User: My target is acylphosphatase from Flavobacteriales: MKSQKIKVRGTVQGVYFRKYTQAKAEELKLKGWVANRLDGSVDILAMGDSDTLEQFKKWLWTGSPGSMVGSVAAEETNPQELEGFSIIDTF
My starting design is an antibody Fv: VH: QVQLVQSGAEVKKPGASVKVSCKASGYTFTNYPTHWVRQAPGQRLEWMGWIDPKNGNTRYSQKFQDRVTITRDTSTTTAYMELSSLRSEDTAVYYCALIYMDDDRNTIDIWGQGTMVTVSS VL: DIVMTQSPDSLAVSLGERATINCKSSQSVQIPGTDENLLAWYQQKPGQPPNLLIYWASNRASGVPDRFSGSGSGTDFTLTISSLQAEDVAVYYCHQSYGKQHTFGGGTKVEIK

Here is the predicted structure of the unmutated complex.
């Protein structure tokens, strides 16, 4: 089980990016969350196996149809005990 | 209060260009895409494109992509739409709009007053 | 592009009666893996910009009277005005924000019979 904190920048708010991200993460059986940030970026916590996380990060470059992703930056983090993959409030 | 105020009516000849401005106020301009939509007399609304003022990213309708340029100036909180190689069928009201429907239930839908552009010889 | 087809083109309804407007998309506007449909309804009166009535197929925008309701999913959507008022005379447009490009329906003109 790997855990990564991911920051996505670009045109990623107001384009349903979080909803598409949740749907993709659930398809891949990932756990974690996605949130808008006040600076216009999107933050993600994603936990799963290493290969699945690479597939997910590759998908994040595509995002929702309305999005235009400019960067995807990930760092390793300690796993958390979470169920499912949720959209959480903007922080 | 959130407002989008557009430049005044224009009369142009075929082959010319027009640049319509859209001054935003009452919200953080860089947080929301600005859309451009036109409507010819008696016709449906046509989406032309959007700009993300934060970074300048644009997306254009396939119909207009060869002739439309959408820009912004963040210091004046103003978006611009320029349509080149004008034809008589470009005669329409041009709207800028803040169309934002987000999955956190933060919905904003505000339209400018419209700018009539008339293209005639 | 996703083509949005409205019916009817025009509709005459007596005051206080029900008006029903249909919108069909050429492909699904539902986010895969969810029940969320990226379909909106707009009202436009002469000389005015459009005004949002319904978003996400069935959610009323702020300040919109509850006689306006939206329903449907996937490709088939309906706007209903349960008791037509004089101020409801307008053209109504459906709109999709699912694709990379947004599109509007052809409009439905609603008049008092």
């Amino acid at each position: 089980m790997k855990s990564q904190k991911i920051k996505v920048r670009g045109t990623v708010q107001g384009v349903y990016f979080r909803k598409y991200t949740q749907a993709k993460a659930e398809e891949l059986k990932l756990k974690g969350w996605v949130a808008n940030r006040l600076d216009g970026s999107v933050d993600i916590l994603a936990m799963g196996d290493s290969d699945t996380l690479e597939q997910f990060k590759k998908w994040l470059w595509t995002g929702s149809p309305g999005s235009m992703v400019g960067s995807v930056a990930a760092e390793e983090t300690n796993p958390q005990e979470l169920e499912g993959f949720s959209i959480i409030d903007t922080f | 209060q959130v407002q989008l105020v557009q430049s005044g009516a224009e009369v142009k000849k075929p082959g010319a260009s027009v640049k319509v401005s859209c001054k935003a106020s009452g919200y953080t301009f860089t947080n929301y895409p600005t859309h451009w939509v036109r409507q010819a007399p008696g016709q449906r609304l046509e989406w032309m494109g959007w700009i993300d003022p934060k970074n300048g990213n644009t997306r254009y309708s396939q119909k207009f992509q060869d002739r439309v340029t959408i820009t912004r100036d963040t210091s004046t909180t103003t978006a611009y739409m320029e349509l080149s190689s004008l034809r008589s069928e470009d005669t329409a009201v041009y709207y800028c709009a803040l169309i934002y429907m987000d999955d956190d239930r933060n919905t904003i839908d505000i339209w400018g007053q419209g700018t009539m552009v008339t293209v005639s010889s | 592009d996703i083509v949005m087809t409205q019916s009817p083109d025009s509709l005459a309804v007596s005051l206080g009666e029900r008006a029903t407007i249909n919108c069909k998309s050429s492909q699904s506007v539902q986010i895969p893996g969810t029940d969320e449909n990226l379909l909106a309804w707009y009202q436009q009166k002469p000389g005015q910009p459009p005004n949002l009535l319904i978003y996400w197929a069935s959610n009323r925008a702020s300040g919109v009277p509850d006689r306006f309701s939206g329903s449907g999913s996937g490709t088939d959507f309906t706007l209903t005005i349960s008791s037509l008022q004089a101020e409801d005379v307008a053209v109504y447009y459906c709109h999709q924000s699912y694709g990379k490009q947004h599109t509007f329906g052809g409009g439905t003109k609603v008049e008092i019979k």
How does it sit on the target?

Advisor: All structures and binding effects here are computed predictions, not experimental measurements. Numbering runs sequentially along each chain.

In CDR-H2, heavy Asp52 and Asn57 hydrogen-bond to target Thr11, while heavy Trp50 and Arg59 lie against target Met68. CDR-H3 places heavy Asp102, Asp103 and Asp104 around target Arg18. The light chain covers target Tyr16, Lys19, Tyr20 and Pro65. Each mutant is compared with the working design, the best so far.

User: What happens with heavy Asp52 to Met plus light Ile31 to Tyr?

Advisor: This mutant is predicted to be very harmful and is dropped. Heavy Asp52 bonds to target Thr11, and light Ile31 rests on target Lys19 and Tyr20. The mutant cannot be placed reliably, so a lost polar contact or a crowded aromatic ring are only possibilities.

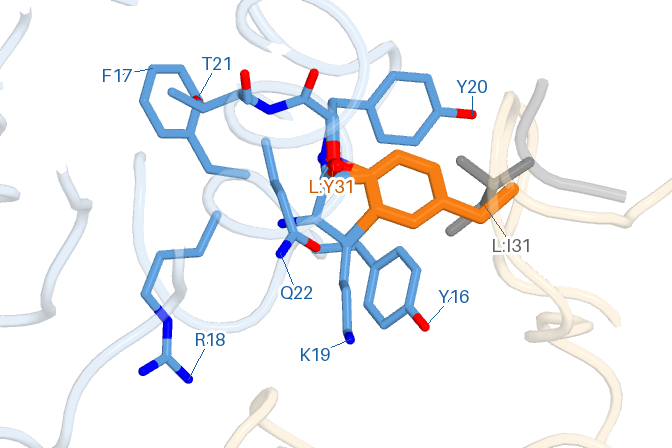
Light Ile31 to Tyr near target Lys19 and Tyr20, with the old side chain gray, the new one orange and target residues blue. The close-ups each come from a single predicted structure, whose polar contacts are dashed; a bond that most other predictions lack is treated as absent in the text.

User: And heavy Pro33 to Leu, heavy Lys54 to Arg and light Thr34 to Ser?

Advisor: Together they are predicted to strengthen binding, and this becomes the working design. Leucine reaches target Gly14, where proline has no steady contact. Arginine trades lysine's bond to the target Gly10 backbone for one to Gln13, and serine leaves target Lys19. CDR-H3 contacts also rearrange, so no single mutation earns the credit.

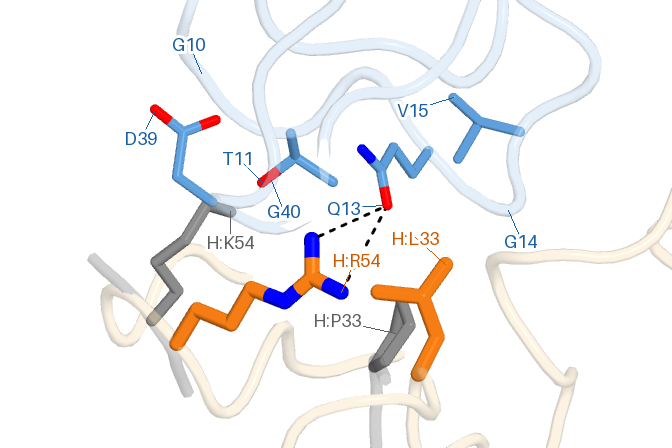
Heavy Lys54 to Arg and Pro33 to Leu near target Gly10, Gln13 and Gly14.

User: What about heavy Leu33 to Val alone?

Advisor: It is expected to reduce affinity sharply, so leucine stays. Valine loses the contact with target Gly14 and only grazes Gln13. Its shorter side chain, branched close to the backbone, probably fits this loop poorly.

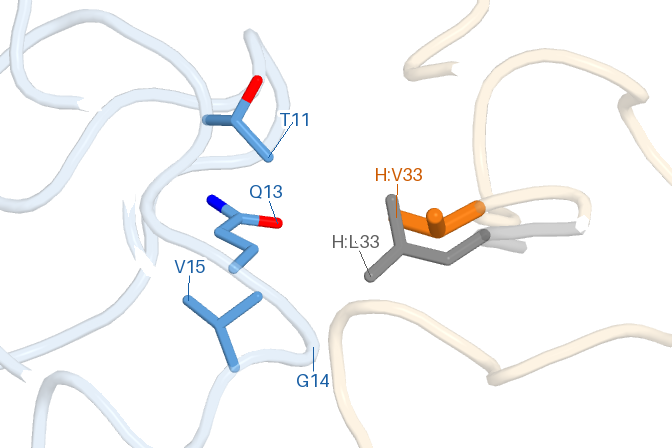
Heavy Leu33 to Val beside target Gln13 and Gly14.

User: How do heavy Arg59 to Ile and light Tyr98 to Trp fare?

Advisor: The pair is predicted to be harmless but no better, and is not kept. Isoleucine lies against target Gly66, giving up arginine's hydrogen bond to the Ser67 backbone and its packing on Met68. Either aromatic residue at light 98 only skims target Tyr20 and Pro65.

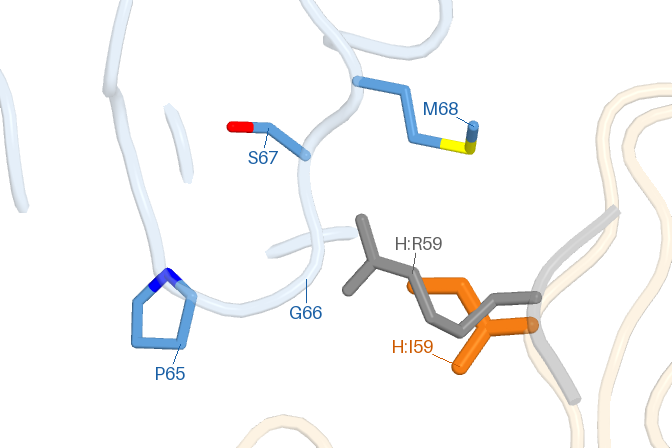
Heavy Arg59 to Ile near target Gly66, Ser67 and Met68.

User: And light Leu38 to Ile?

Advisor: Predicted binding is essentially unchanged, so leucine remains. Both isomers press against target Tyr16, suggesting that either hydrophobic shape serves. Isoleucine also reaches target Tyr20, and CDR-H3 gains hydrogen bonds, without a net benefit.

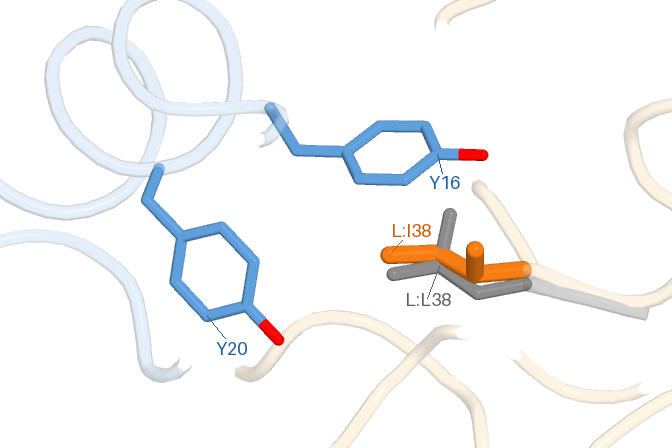
Light Leu38 to Ile with target Tyr16 and Tyr20.

User: What of heavy Asp102 to Lys, light Ile31 to Val and light Pro32 to Ser?

Advisor: That combination is computed to be unfavorable and is set aside. In the working design, heavy Asp102 hydrogen-bonds to target Asn36 and Thr90, whereas lysine bonds to Gln13. Valine keeps the contact with target Tyr20, and light 32 stays peripheral. Reversing the charge near target Arg18 is a plausible cause, though it is not isolated.

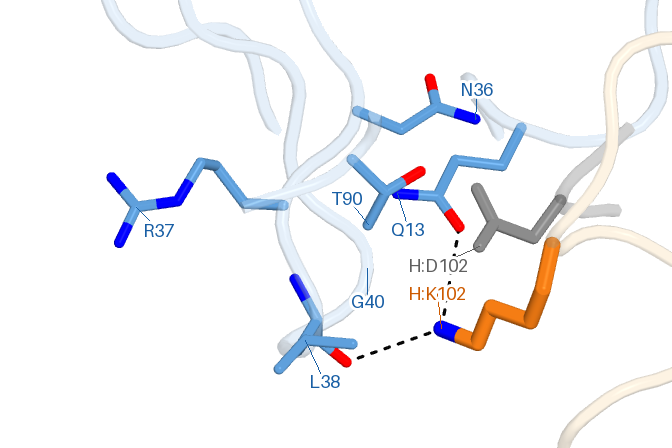
Heavy Asp102 to Lys among target Gln13, Asn36 and Thr90.

User: How about heavy Asp103 to Asn, light Pro32 to Phe and light Gly99 to Ser?

Advisor: These are computed to be neutral overall, and the working design stands. Asparagine loses the backbone hydrogen bond from heavy 103 to target Arg18, while heavy Asp102 gains a salt bridge to that arginine, perhaps compensating. Both light positions remain on the fringe.

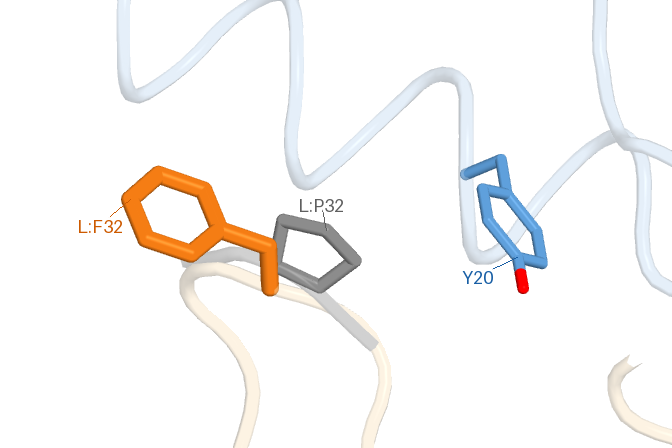
Light Pro32 to Phe near target Tyr20.

User: What does heavy Asp52 to Glu do?

Advisor: It is predicted to be harmless, with no gain, so aspartate stays. Glutamate hydrogen-bonds to target Thr11 and packs against it just as aspartate does. The site appears to tolerate extra length when the carboxylate is preserved.

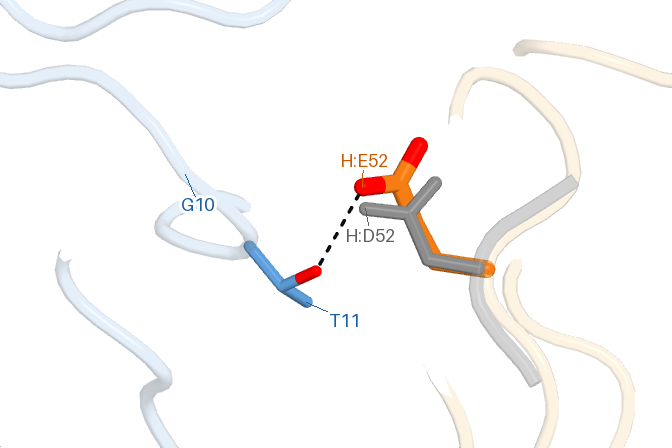
Heavy Asp52 to Glu beside target Gly10 and Thr11.

User: And heavy Asn57 to Leu?

Advisor: This mutation is predicted to weaken binding and is not adopted. Leucine still lies against target Met68 but cannot make asparagine's hydrogen bond to Thr11. Since the side chains are similar in size, the polar amide is probably what matters.

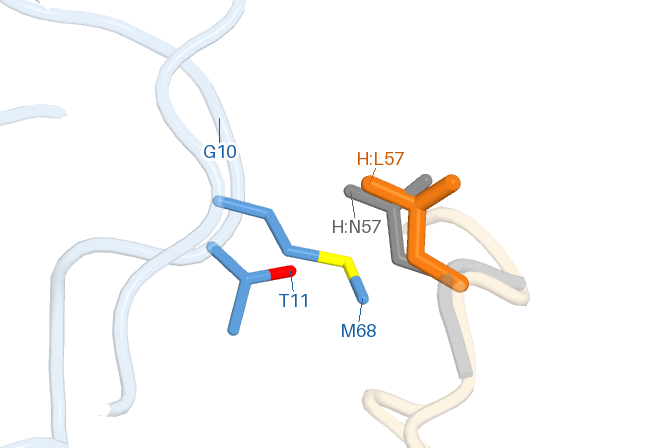
Heavy Asn57 to Leu with target Thr11 and Met68.

User: What comes of heavy Arg59 to Trp, heavy Ile99 to Gly and light Gly33 to Phe?

Advisor: The mutant is computed to be strongly unfavorable and is discarded. Tryptophan stays on target Met68 but loses the bond to the Ser67 backbone. Glycine removes isoleucine's packing on target Gly14 and may loosen CDR-H3, where heavy Asn106 loses its bond to the target Tyr16 backbone. Phenylalanine newly meets target Glu27. Their individual effects cannot be separated.

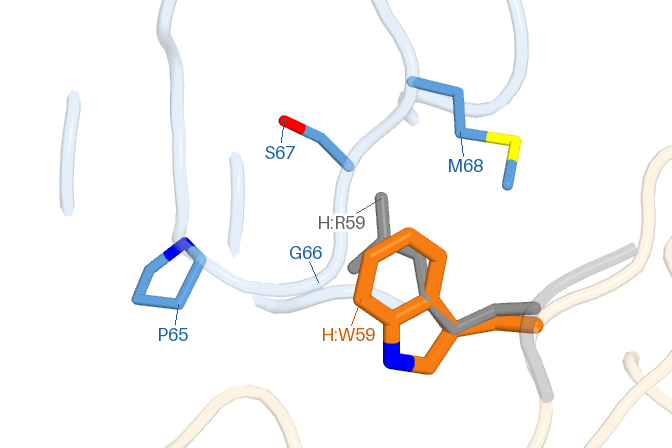
Heavy Arg59 to Trp near target Ser67 and Met68.

User: What about light Glu36 to Gly?

Advisor: It is expected to enhance affinity, and it joins the working design. Glutamate forms a salt bridge with target Lys19, while glycine makes no steady contact, so the local change does not explain the gain. Elsewhere, heavy Arg54 engages target Asp39, and heavy Tyr100 replaces heavy Leu33 and Met101 against target Gly14. The Fv may be settling into a better position.

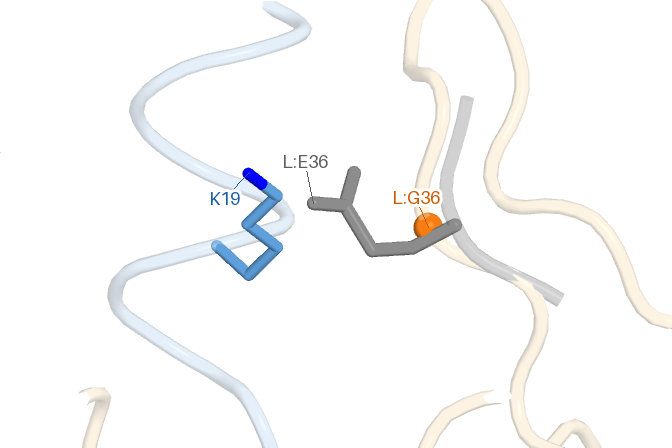
Light Glu36 to Gly beside target Lys19.

User: And heavy Asp52 to Gln with light Ile31 to Leu?

Advisor: This pair is predicted to weaken binding greatly, so neither is retained. Glutamine touches target Thr11 without aspartate's hydrogen bond, whereas leucine preserves the contacts with target Lys19 and Tyr20. Since glutamate is tolerated at heavy 52, losing the carboxylate is the likelier cause, although contacts shift elsewhere too.

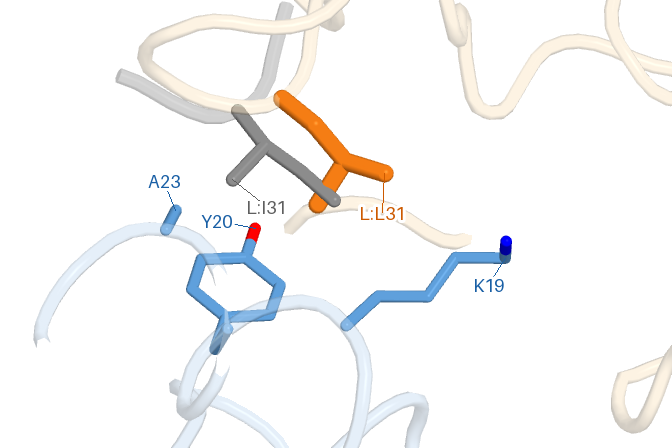
Light Ile31 to Leu near target Lys19, Tyr20 and Ala23.

User: How do heavy Thr58 to Val and light Ser97 to Asp turn out?

Advisor: They are predicted to be helpful, and both are carried forward. Heavy 58 only brushes target Met68 before and after. At light 97, aspartate hydrogen-bonds to target Tyr16 and packs against it, as serine does. A carboxylate may accept that bond more strongly, but the contacts do not show which mutation helps.

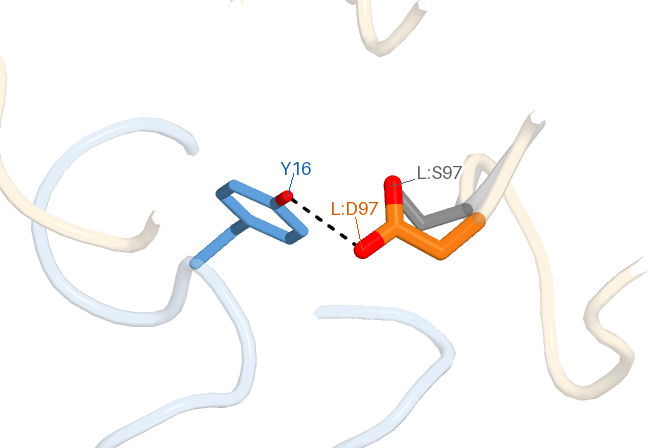
Light Ser97 to Asp beside target Tyr16.

User: What about Arg54 to Asn, Met101 to Ile and Asp102 to Thr, all in the heavy chain?

Advisor: Affinity is expected to be reduced, so the working design holds. Heavy Asp102 now bonds to the backbone of target Gly14, Val15 and Tyr16 and pairs with Arg18, while threonine scarcely reaches that arginine. Asparagine largely withdraws from target Asp39 and Gly40. Isoleucine's new packing on target Tyr16 evidently does not make up the difference.

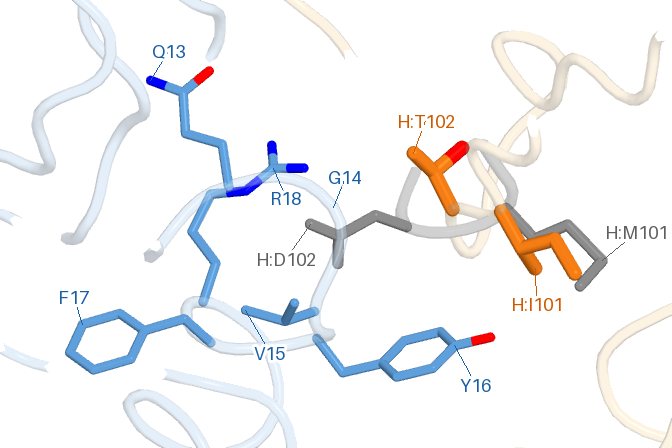
Heavy Asp102 to Thr and Met101 to Ile along target Gln13 through Arg18.

User: And heavy Asp102 to Ser by itself?

Advisor: That is predicted to be harmful, and aspartate is kept. Serine loses the bonds to the target backbone from Gly14 to Tyr16 and the salt bridge with Arg18. Heavy Arg105 also parts from target Asp89. Backbone amides beside an arginine make a natural site for an anion, which a neutral hydroxyl probably cannot satisfy.

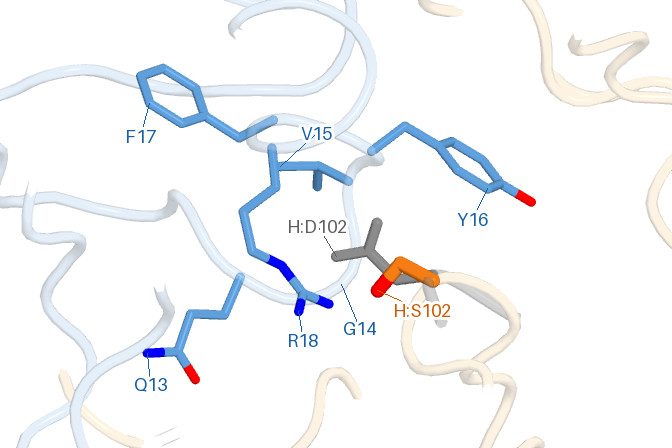
Heavy Asp102 to Ser near target Gly14, Val15, Tyr16 and Arg18.

User: What happens with heavy Leu33 to Ile, light Gly33 to Arg and light Leu38 to Pro?

Advisor: The set is computed to be unfavorable and is left behind. Isoleucine packs against target Thr11, which leucine only skirts, arginine reaches target Glu27, and proline stays on target Tyr16. However, heavy Arg54 loses its packing on target Gly40, and heavy Arg59 its bond to the target Gly66 backbone. The altered branching or the rigid proline may disturb the loops.

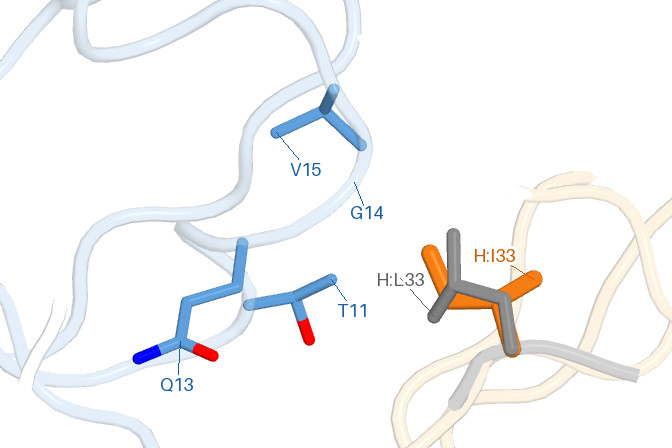
Heavy Leu33 to Ile near target Thr11, Gln13 and Gly14.

User: How about light Asp97 to Ile with light Lys100 to Arg?

Advisor: This mutant is predicted to be severely harmful and is rejected. Isoleucine still touches target Tyr16 but cannot hydrogen-bond to it, while arginine moves into closer contact with target Pro65. Heavy Asp102 also loses its bonds to the backbone of target Val15 and Tyr16. The weakened polar network around that tyrosine is the likely cost, though neither mutation appears alone.

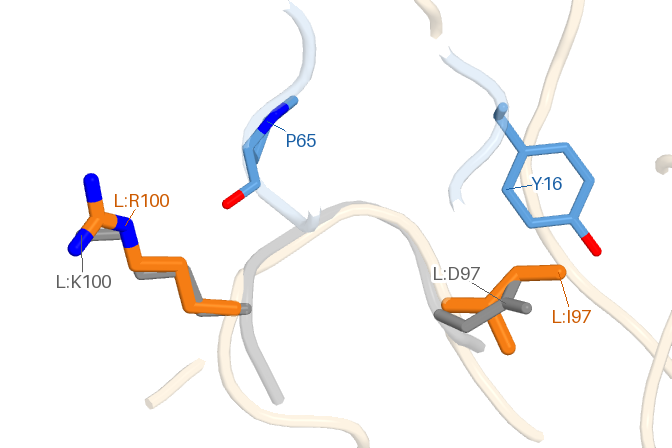
Light Asp97 to Ile and Lys100 to Arg with target Tyr16 and Pro65.

User: And light Tyr98 to Leu?

Advisor: It is predicted to be harmless without being helpful, so tyrosine stays. The ring only grazes target Tyr20 and Pro65, and leucine's new hydrogen bond to Tyr20 comes from its backbone. The side chain here seems to matter little.

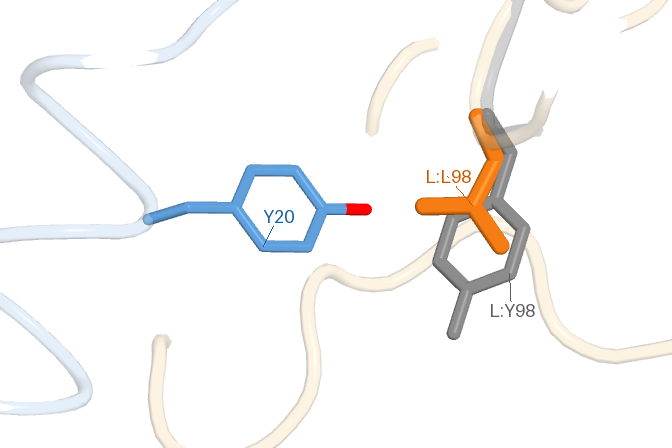
Light Tyr98 to Leu beside target Tyr20.

User: Which design is best overall?

Advisor: It carries heavy Pro33 to Leu, Lys54 to Arg and Thr58 to Val, with light Thr34 to Ser, Glu36 to Gly and Ser97 to Asp. It is predicted to bind far better than the start, with a confidently modelled interface.

Its sequence is: VH: QVQLVQSGAEVKKPGASVKVSCKASGYTFTNYLTHWVRQAPGQRLEWMGWIDPRNGNVRYSQKFQDRVTITRDTSTTTAYMELSSLRSEDTAVYYCALIYMDDDRNTIDIWGQGTMVTVSS VL: DIVMTQSPDSLAVSLGERATINCKSSQSVQIPGSDGNLLAWYQQKPGQPPNLLIYWASNRASGVPDRFSGSGSGTDFTLTISSLQAEDVAVYYCHQDYGKQHTFGGGTKVEIK

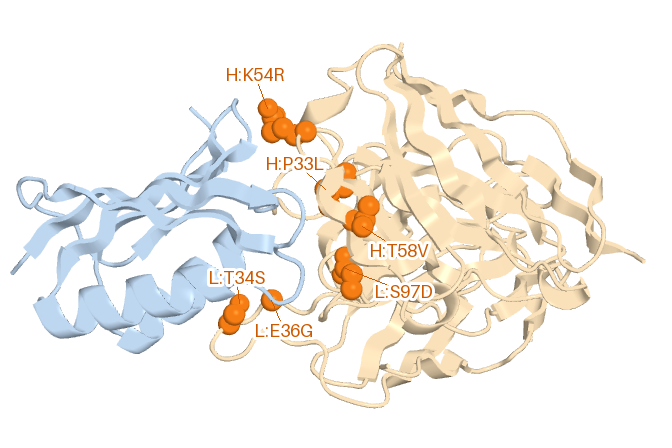
The whole final complex, with the target pale blue, the binder pale orange and side chains that differ from the start as orange spheres.

User: What does this target want from a binder?

Advisor: The predictions favor aspartate at heavy 102, facing target Arg18 and the backbone from Gly14 to Tyr16. Around target Thr11, they favor hydrogen-bonding partners: aspartate or glutamate at heavy 52 and asparagine at heavy 57. Target Tyr16 is best served by a polar partner at light 97, aspartate in the best design, flanked by light Trp56 and leucine or isoleucine at light 38. Leucine is preferred at heavy 33. Heavy Arg54 meets target Asp39, heavy Trp50 and Arg59 cover target Met68, and light Ile31 rests on target Lys19 and Tyr20.

The predictions argue against removing the carboxylates at heavy 52 and 102, putting hydrophobic residues at heavy 57 or light 97, and shortening heavy 33 to valine, although the evidence against the heavy 52 and light 97 changes comes from combined mutations. Light 98 is tolerant. At light 36, glycine is favored over a salt-bridging glutamate, so not every attractive contact is worth keeping.